A lysine sat on a loop just past a helix, its positive charge close in sequence to a tryptophan's broad aromatic ring. It marked the site on the SseB N-terminal domain-containing protein from Desulfuromonadaceae that our nanobody was modelled against. All structures and effects of sequence changes here were inferred by computation, and none was measured.

Target: MSQLDQALEACLQDPTKQEDYYRLILNSDFYIPLQEDDSETPMKERDEVLPLIVQNEEKPYLLLFDSEERLNEWAKQPTHFAILTGLAAADLSPPALHWAVNLGGKFVKEFVPDEIAHLKELATEEEPSD

Starting nanobody: EVQLQESGGGLVQAGGSLRLSCAASGRTSSTLDMGWFRQAPGKEREFVAEINWPLGSTYYADSVKGRFTISRDNAKNTVYLQMNSLKPEDTAVYYCAAEPFLGSEYDYWGQGTQVTVSS

The predicted pose of the binder on its target:
């Protein structure tokens, strides 16, 4: 069980720990799969690197894994990825984006757009101006 | 709910070929990881092949590598199993199965299609 798995489980048992879980998400590193090329153009020759966005029920999902091992277990093959903190991922997320954290595992967690917006608010409220 | 419908089974001579199809329908059918399993009489159900969505990566049981090919047509939400060089030991009921997008195991199963390989 990863640190994120433990925090999620604790949050499910005790809702007062939800904010602790969100702050852990913001401060954790995530392995984010990238779009695969057509196999005719190597990754380092492309002008830009784009994350893989998966459509489910017409909703766009960013995939975040808390380890390379978990990403590879999901992908069933070696896959190109970027590493971002939860904070950086939230900052780069457009308003309609969903997240699927640790997809394919026992502790998969969906973040809906409102939750991601809340993560952004937590990041800016670190020192309230009052 | 997702519904899975297999087709393409039948009787074939050893060394022959068959192509199985599995049409998926329902609310989340276009985002499912899908696979094929089989069960011979008196044996446990065993894994045959799977295809990962959206990467399209494939994985095969050792007993079928090089002979079977799993593929998918996303526009039709259909997965195929091309079975070549069939052997009598491939005789079984073949089941299509699917894993929901936010799930962790195969939750959806078809009713199965019989494949019989005569010597």
């Amino acid at each position: 069980m990863s640190q994120l798995d433990q925090a999620l489980e604790a949050c499910l048992q005790d809702p007062t720990k939800q904010e602790d879980y969100y702050r852990l998400i913001l401060n954790s590193d995530f392995y984010i799969p990238l779009q695969e090329d057509d196999s005719e153009t190597p990754m380092k020759e492309r002008d830009e690197v784009l994350p893989l966005i998966v459509q489910n029920e017409e909703k766009p999902y960013l995939l975040l894994f808390d380890s390379e091992e978990r990403l590879n277990e999901w992908a069933k093959q070696p896959t190109h990825f970027a590493i971002l903190t939860g904070l950086a991922a939230a900052d780069l997320s457009p308003p309609a984006l969903h997240w699927a954290v640790n997809l394919g595992g026992k502790f998969v967690k969906e973040f809906v757009p409102d939750e991601i917006a809340h993560l952004k608010e937590l990041a800016t409220e670190e020192e309230p101006s009052d | 709910e997702v519904q899975l419908q297999e087709s393409g089974g039948g009787l074939v001579q050893a060394g022959g070929s068959l192509r199985l199809s599995c049409a998926a329908s329902g609310r989340t059918s276009s985002t499912l990881d899908m696979g094929w399993f089989r069960q011979a009489p008196g044996k446990e159900r065993e894994f045959v092949a799977e295809i990962n969505w959206p990467l399209g990566s494939t994985y095969y049981a050792d007993s079928v590598k090089g002979r079977f090919t799993i593929s998918r047509d996303n526009a039709k939400n259909t997965v195929y199993l091309q079975m070549n060089s069939l052997k009598p030991e491939d005789t079984a009921v073949y089941y299509c199965a699917a894993e929901p997008f936010l799930g962790s195991e195969y939750d959806y199963w078809g009713q199965g299609t019989q494949v019989t390989v005569s010597s």

Numbering runs sequentially along each chain, without an antibody scheme. The lysine was target K76, and the tryptophan was W74. Each step was compared with the parent, meaning the best design up to that point.

## Step 1: L55N

L55N sent predicted binding sharply downward. In the binder's CDR2, L55 had rested against W74 and A75 on the target helix, but with asparagine the model could not place the binder reliably. A polar amide was probably a poor substitute for leucine on that hydrophobic surface.

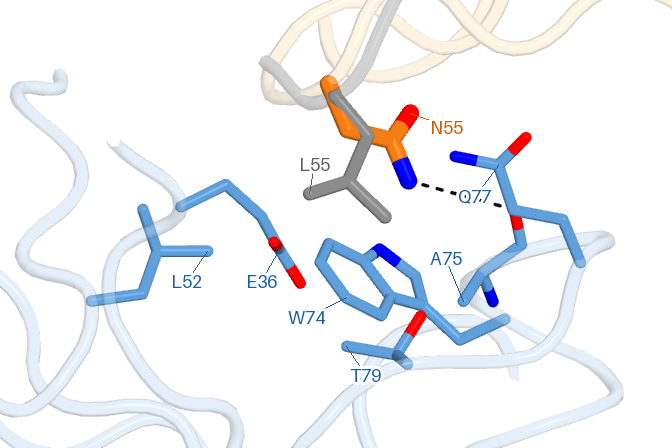
Binder change L55N near target L52, W74 and A75, with the old side chain gray, the new one orange and target residues blue. The close-ups each come from a single predicted structure, whose polar contacts are dashed; the discussion ignores those that don't recur across predictions.

## Step 2: L102F

With L102F in CDR3, predicted binding stayed about level with the parent. Leucine had touched target E110, and the larger phenylalanine also reached Y61, L103 and V108. The wider contact brought no evident benefit, so leucine stayed.

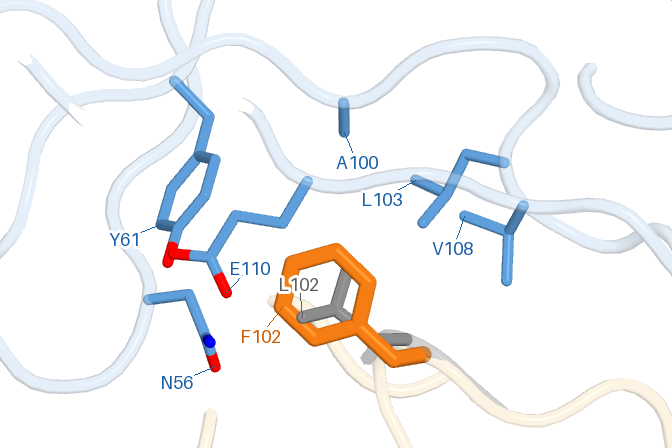
Binder change L102F with target Y61, L103, V108 and E110.

## Step 3: R27H and F101M

Carrying R27H and F101M, the binder was expected to fall far short of the parent. R27 in CDR1 had formed a salt bridge with target E57, while F101 in CDR3 had nestled against target V54, N56, Y61 and L103. The variant had no dependable pose. Histidine is shorter than arginine and mostly neutral, and methionine lacks a flat ring, so either change could have been responsible.

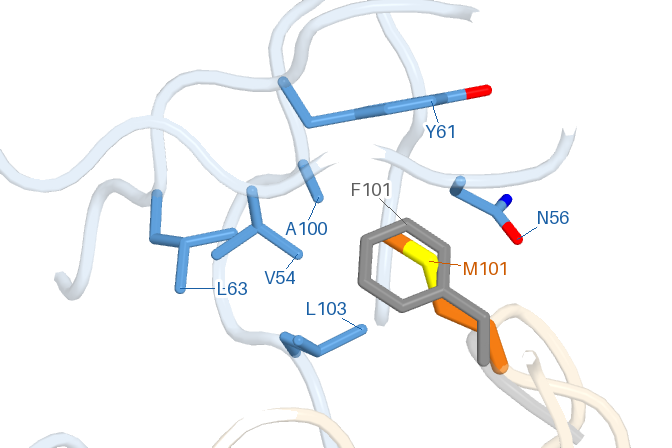
Binder change F101M among target V54, N56, Y61 and L103.

## Step 4: P54I

With P54I, the binder was predicted to hold the target far more tightly, and this design became the parent. The CDR2 proline had touched target L52, V54 and W74, whereas isoleucine kept only V54 and W74. The contacts did not explain the gain. Perhaps removing proline's backbone restraint let the loop settle better.

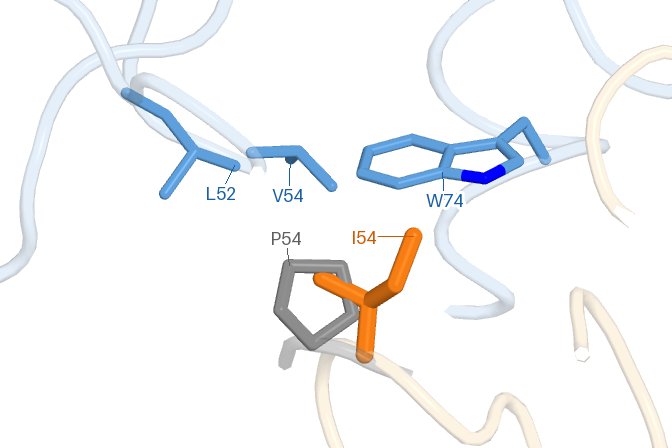
Binder change P54I beside target L52, V54 and W74.

## Step 5: N52M and E99H

N52M with E99H brought a steep drop in predicted affinity. Binder N52 in CDR2 had hydrogen-bonded to the backbone of target W74 and leaned on K76, while E99 in CDR3 had only grazed target G104. No convincing complex emerged. Losing the amide's hydrogen bond seemed the likelier cause, though the changes were not tested apart.

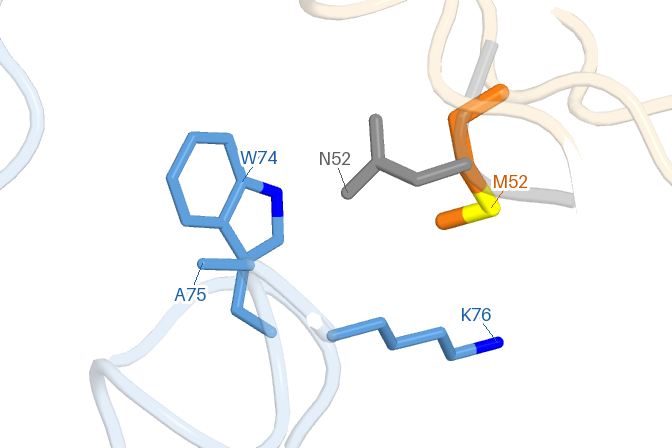
Binder change N52M beside target W74, A75 and K76.

## Step 6: L102F

L102F, now on the parent carrying I54, left predicted binding essentially where it was. Leucine had contacted target Y61 and E110. Phenylalanine added A100, L103 and V108, and binder S30 gained a hydrogen bond to target N56. Again, more contact did not translate into an advantage, and the change was dropped.

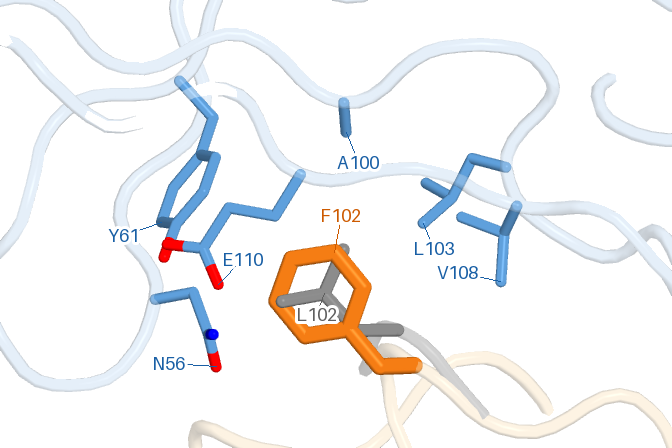
Binder change L102F with target Y61, A100, L103, V108 and E110.

## Step 7: S57L

Relative to the parent, S57L made predicted binding deteriorate badly. Binder S57 in CDR2 had hydrogen-bonded to the backbone of target A75 and sat against K76 and Q77. With leucine, the binder's placement became uncertain. The missing hydroxyl, the added bulk or both may have upset this polar contact.

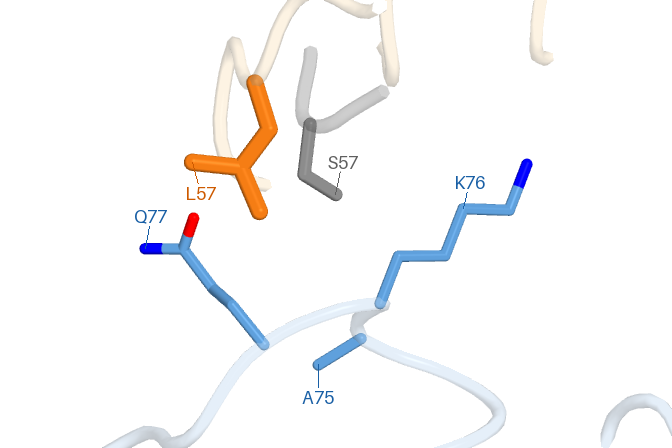
Binder change S57L next to target A75, K76 and Q77.

## Step 8: I54S and S104T

With I54S and S104T included, the binder was expected to outbind the parent, and both changes were carried forward. At binder position 54, serine kept the contact with target V54 but gave up W74. In CDR3, threonine lay against target K106, as serine had. Neither change could be credited alone, and the contacts offered no clear reason for the gain. Still, position 54 apparently did not need a large hydrophobic side chain.

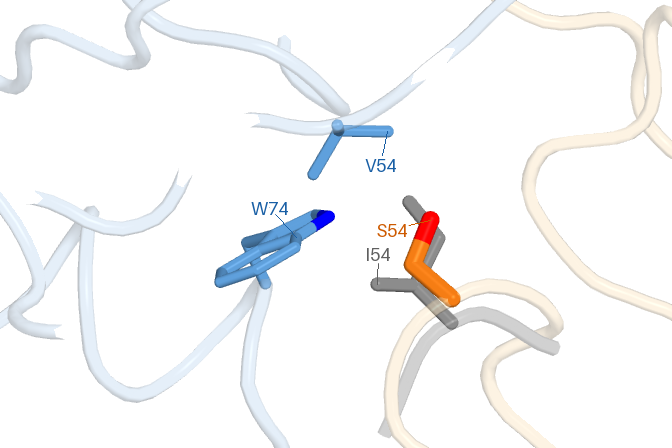
Binder change I54S beside target V54 and W74.

## Step 9: D33W and S57Y

With D33W and S57Y, the binder looked set to bind far less avidly in the model. D33 in CDR1 had formed a salt bridge with target K76, and S57 had bonded to the backbone of target A75. No trustworthy pose remained. Large rings had replaced small polar groups, plausibly costing a charge pairing and crowding the target loop.

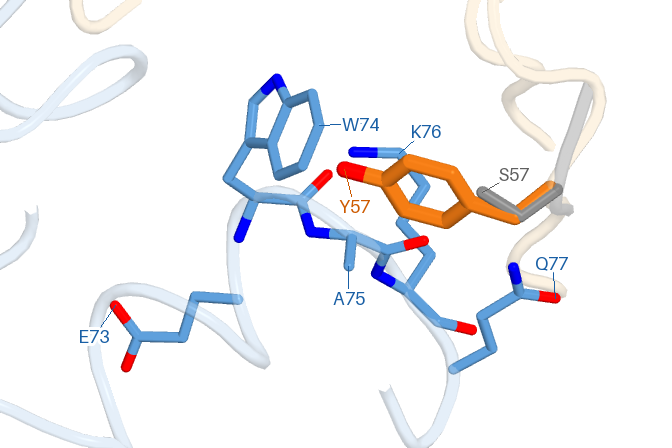
Binder change S57Y, laid onto the parent's pose, near target A75, K76 and Q77.

## Step 10: N52W and L102W

Predicted affinity fell heavily with N52W and L102W. Binder N52 had held the backbone of target W74, and L102 had touched target E110, but the variant found no settled position. Since position 102 had tolerated phenylalanine, suspicion fell more on the lost asparagine. Tryptophan is larger still, however, and might have been too much at either spot.

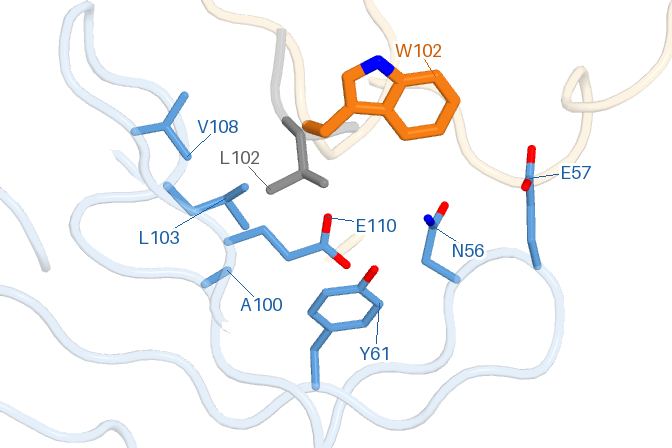
Binder change L102W, laid onto the parent's pose, near target Y61, V108 and E110.

## Step 11: E50I and N52I

E50I and N52I together pushed predicted binding far below the parent's. In CDR2, E50 had made a salt bridge with target K76, alongside the hydrogen bond from N52 to the W74 backbone. Isoleucine side chains can supply neither interaction, which may be why the model gave no reliable complex.

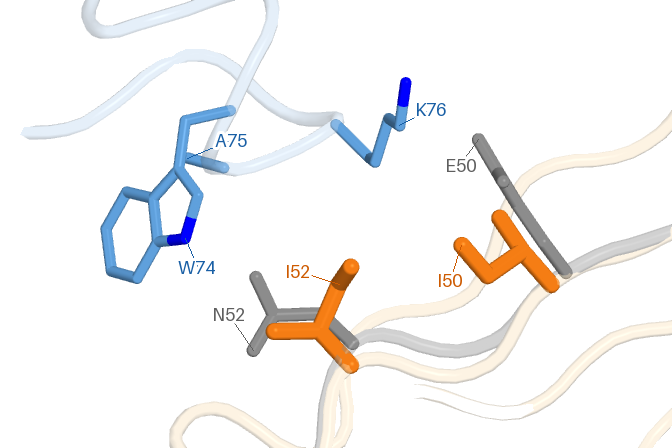
Binder changes E50I and N52I near target W74, A75 and K76.

## Step 12: L32M

After L32M in CDR1, predicted binding persisted almost unchanged. Leucine had touched target L103. The longer, more flexible methionine also reached W74 and G104, and binder N52 gained packing against W74. There seemed to be room for methionine but no reward, so the parent was kept.

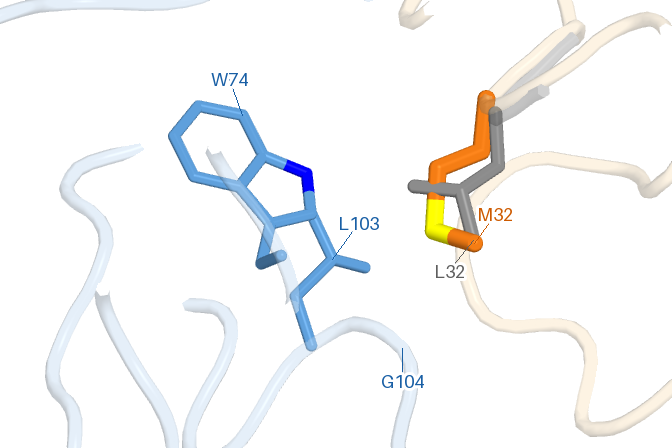
Binder change L32M with target W74, L103 and G104.

## Step 13: L32Y and T104L

With L32Y and T104L present, the binder was predicted to underperform the parent by a wide margin. Tyrosine lost leucine's contact with target L103 and found no stable replacement. Leucine at binder position 104 still met target K106, but binder N52 no longer packed against K76. The bulky ring may have fitted poorly, although T104L could also have contributed.

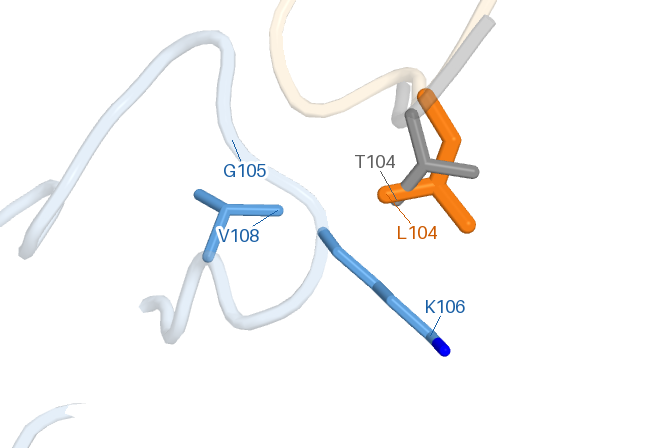
Binder change T104L near target G105, K106 and V108.

## Step 14: L32I and E50Q

With L32I and E50Q, the modelled grip on the target was much weaker. Isoleucine kept the contact with target L103. Glutamine still lay against target K76 but could not form a salt bridge, and binder S30 lost its contact with target E57. Because glutamine preserves glutamate's shape, the lost charge was the natural suspect, though L32I was never tested alone.

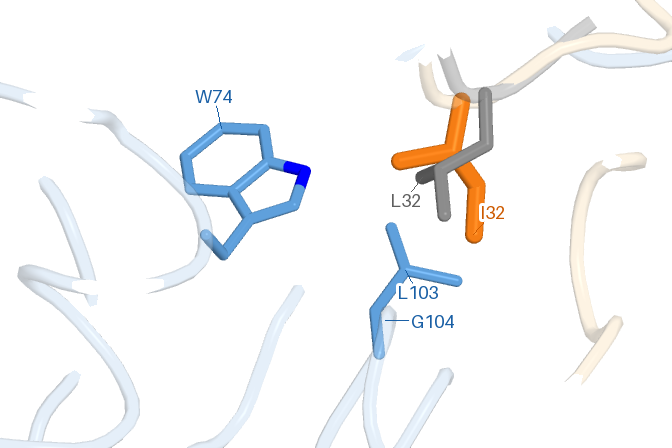
Binder change L32I near target W74, L103 and G104.

## Step 15: S29G

S29G left predicted affinity roughly flat. Both serine and glycine at this CDR1 position merely brushed target N56 and E57, so the side chain probably contributed little. The change was not kept.

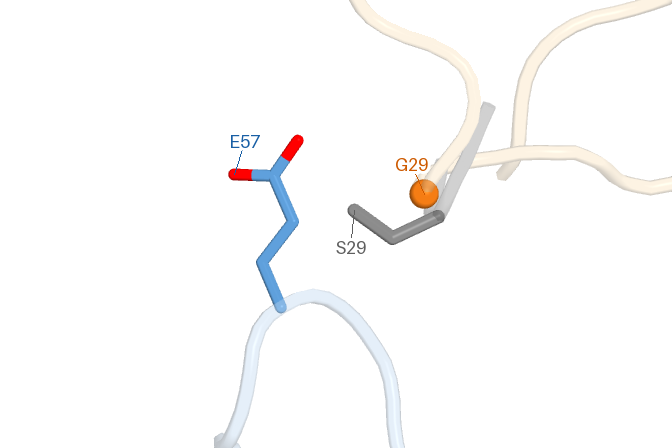
Binder change S29G near target E57.

## What this target wants

The best design came from step 8 and differed from the start by P54S and S104T. It had a confidently modelled interface and was predicted to bind far better than the starting nanobody.

Final nanobody: EVQLQESGGGLVQAGGSLRLSCAASGRTSSTLDMGWFRQAPGKEREFVAEINWSLGSTYYADSVKGRFTISRDNAKNTVYLQMNSLKPEDTAVYYCAAEPFLGTEYDYWGQGTQVTVSS

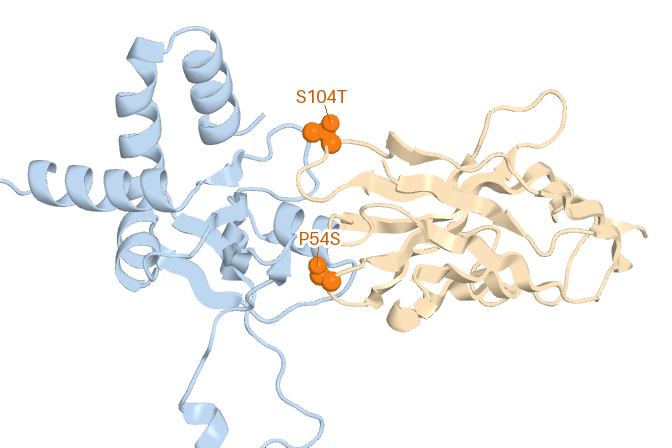
The whole final complex, with the target pale blue, the binder pale orange and the side chains that differ from the start as orange spheres.

The predictions favored a close chemical match along target W74 to Q77. Binder D33 and E50 supplied negative charges for K76, the compact polar N52 and S57 bonded to the target backbone, and hydrophobic L55 covered W74 and A75. Every variant that altered one of these did far worse, although only L55 and S57 were changed on their own.

Elsewhere, the favored design paired R27 with target E57, hydrogen-bonded S30 to N56, and set aromatic F101 against V54, N56, Y61 and L103. Binder position 54 did better with isoleucine than with proline, and better again with serine when T104 came with it. Leucine sufficed at binder positions 32 and 102, where methionine and phenylalanine, respectively, added contact without predicted gain. The predictions argued against removing the acids around K76, making position 55 polar, or swapping the small backbone-binding residues for bulky hydrophobic ones.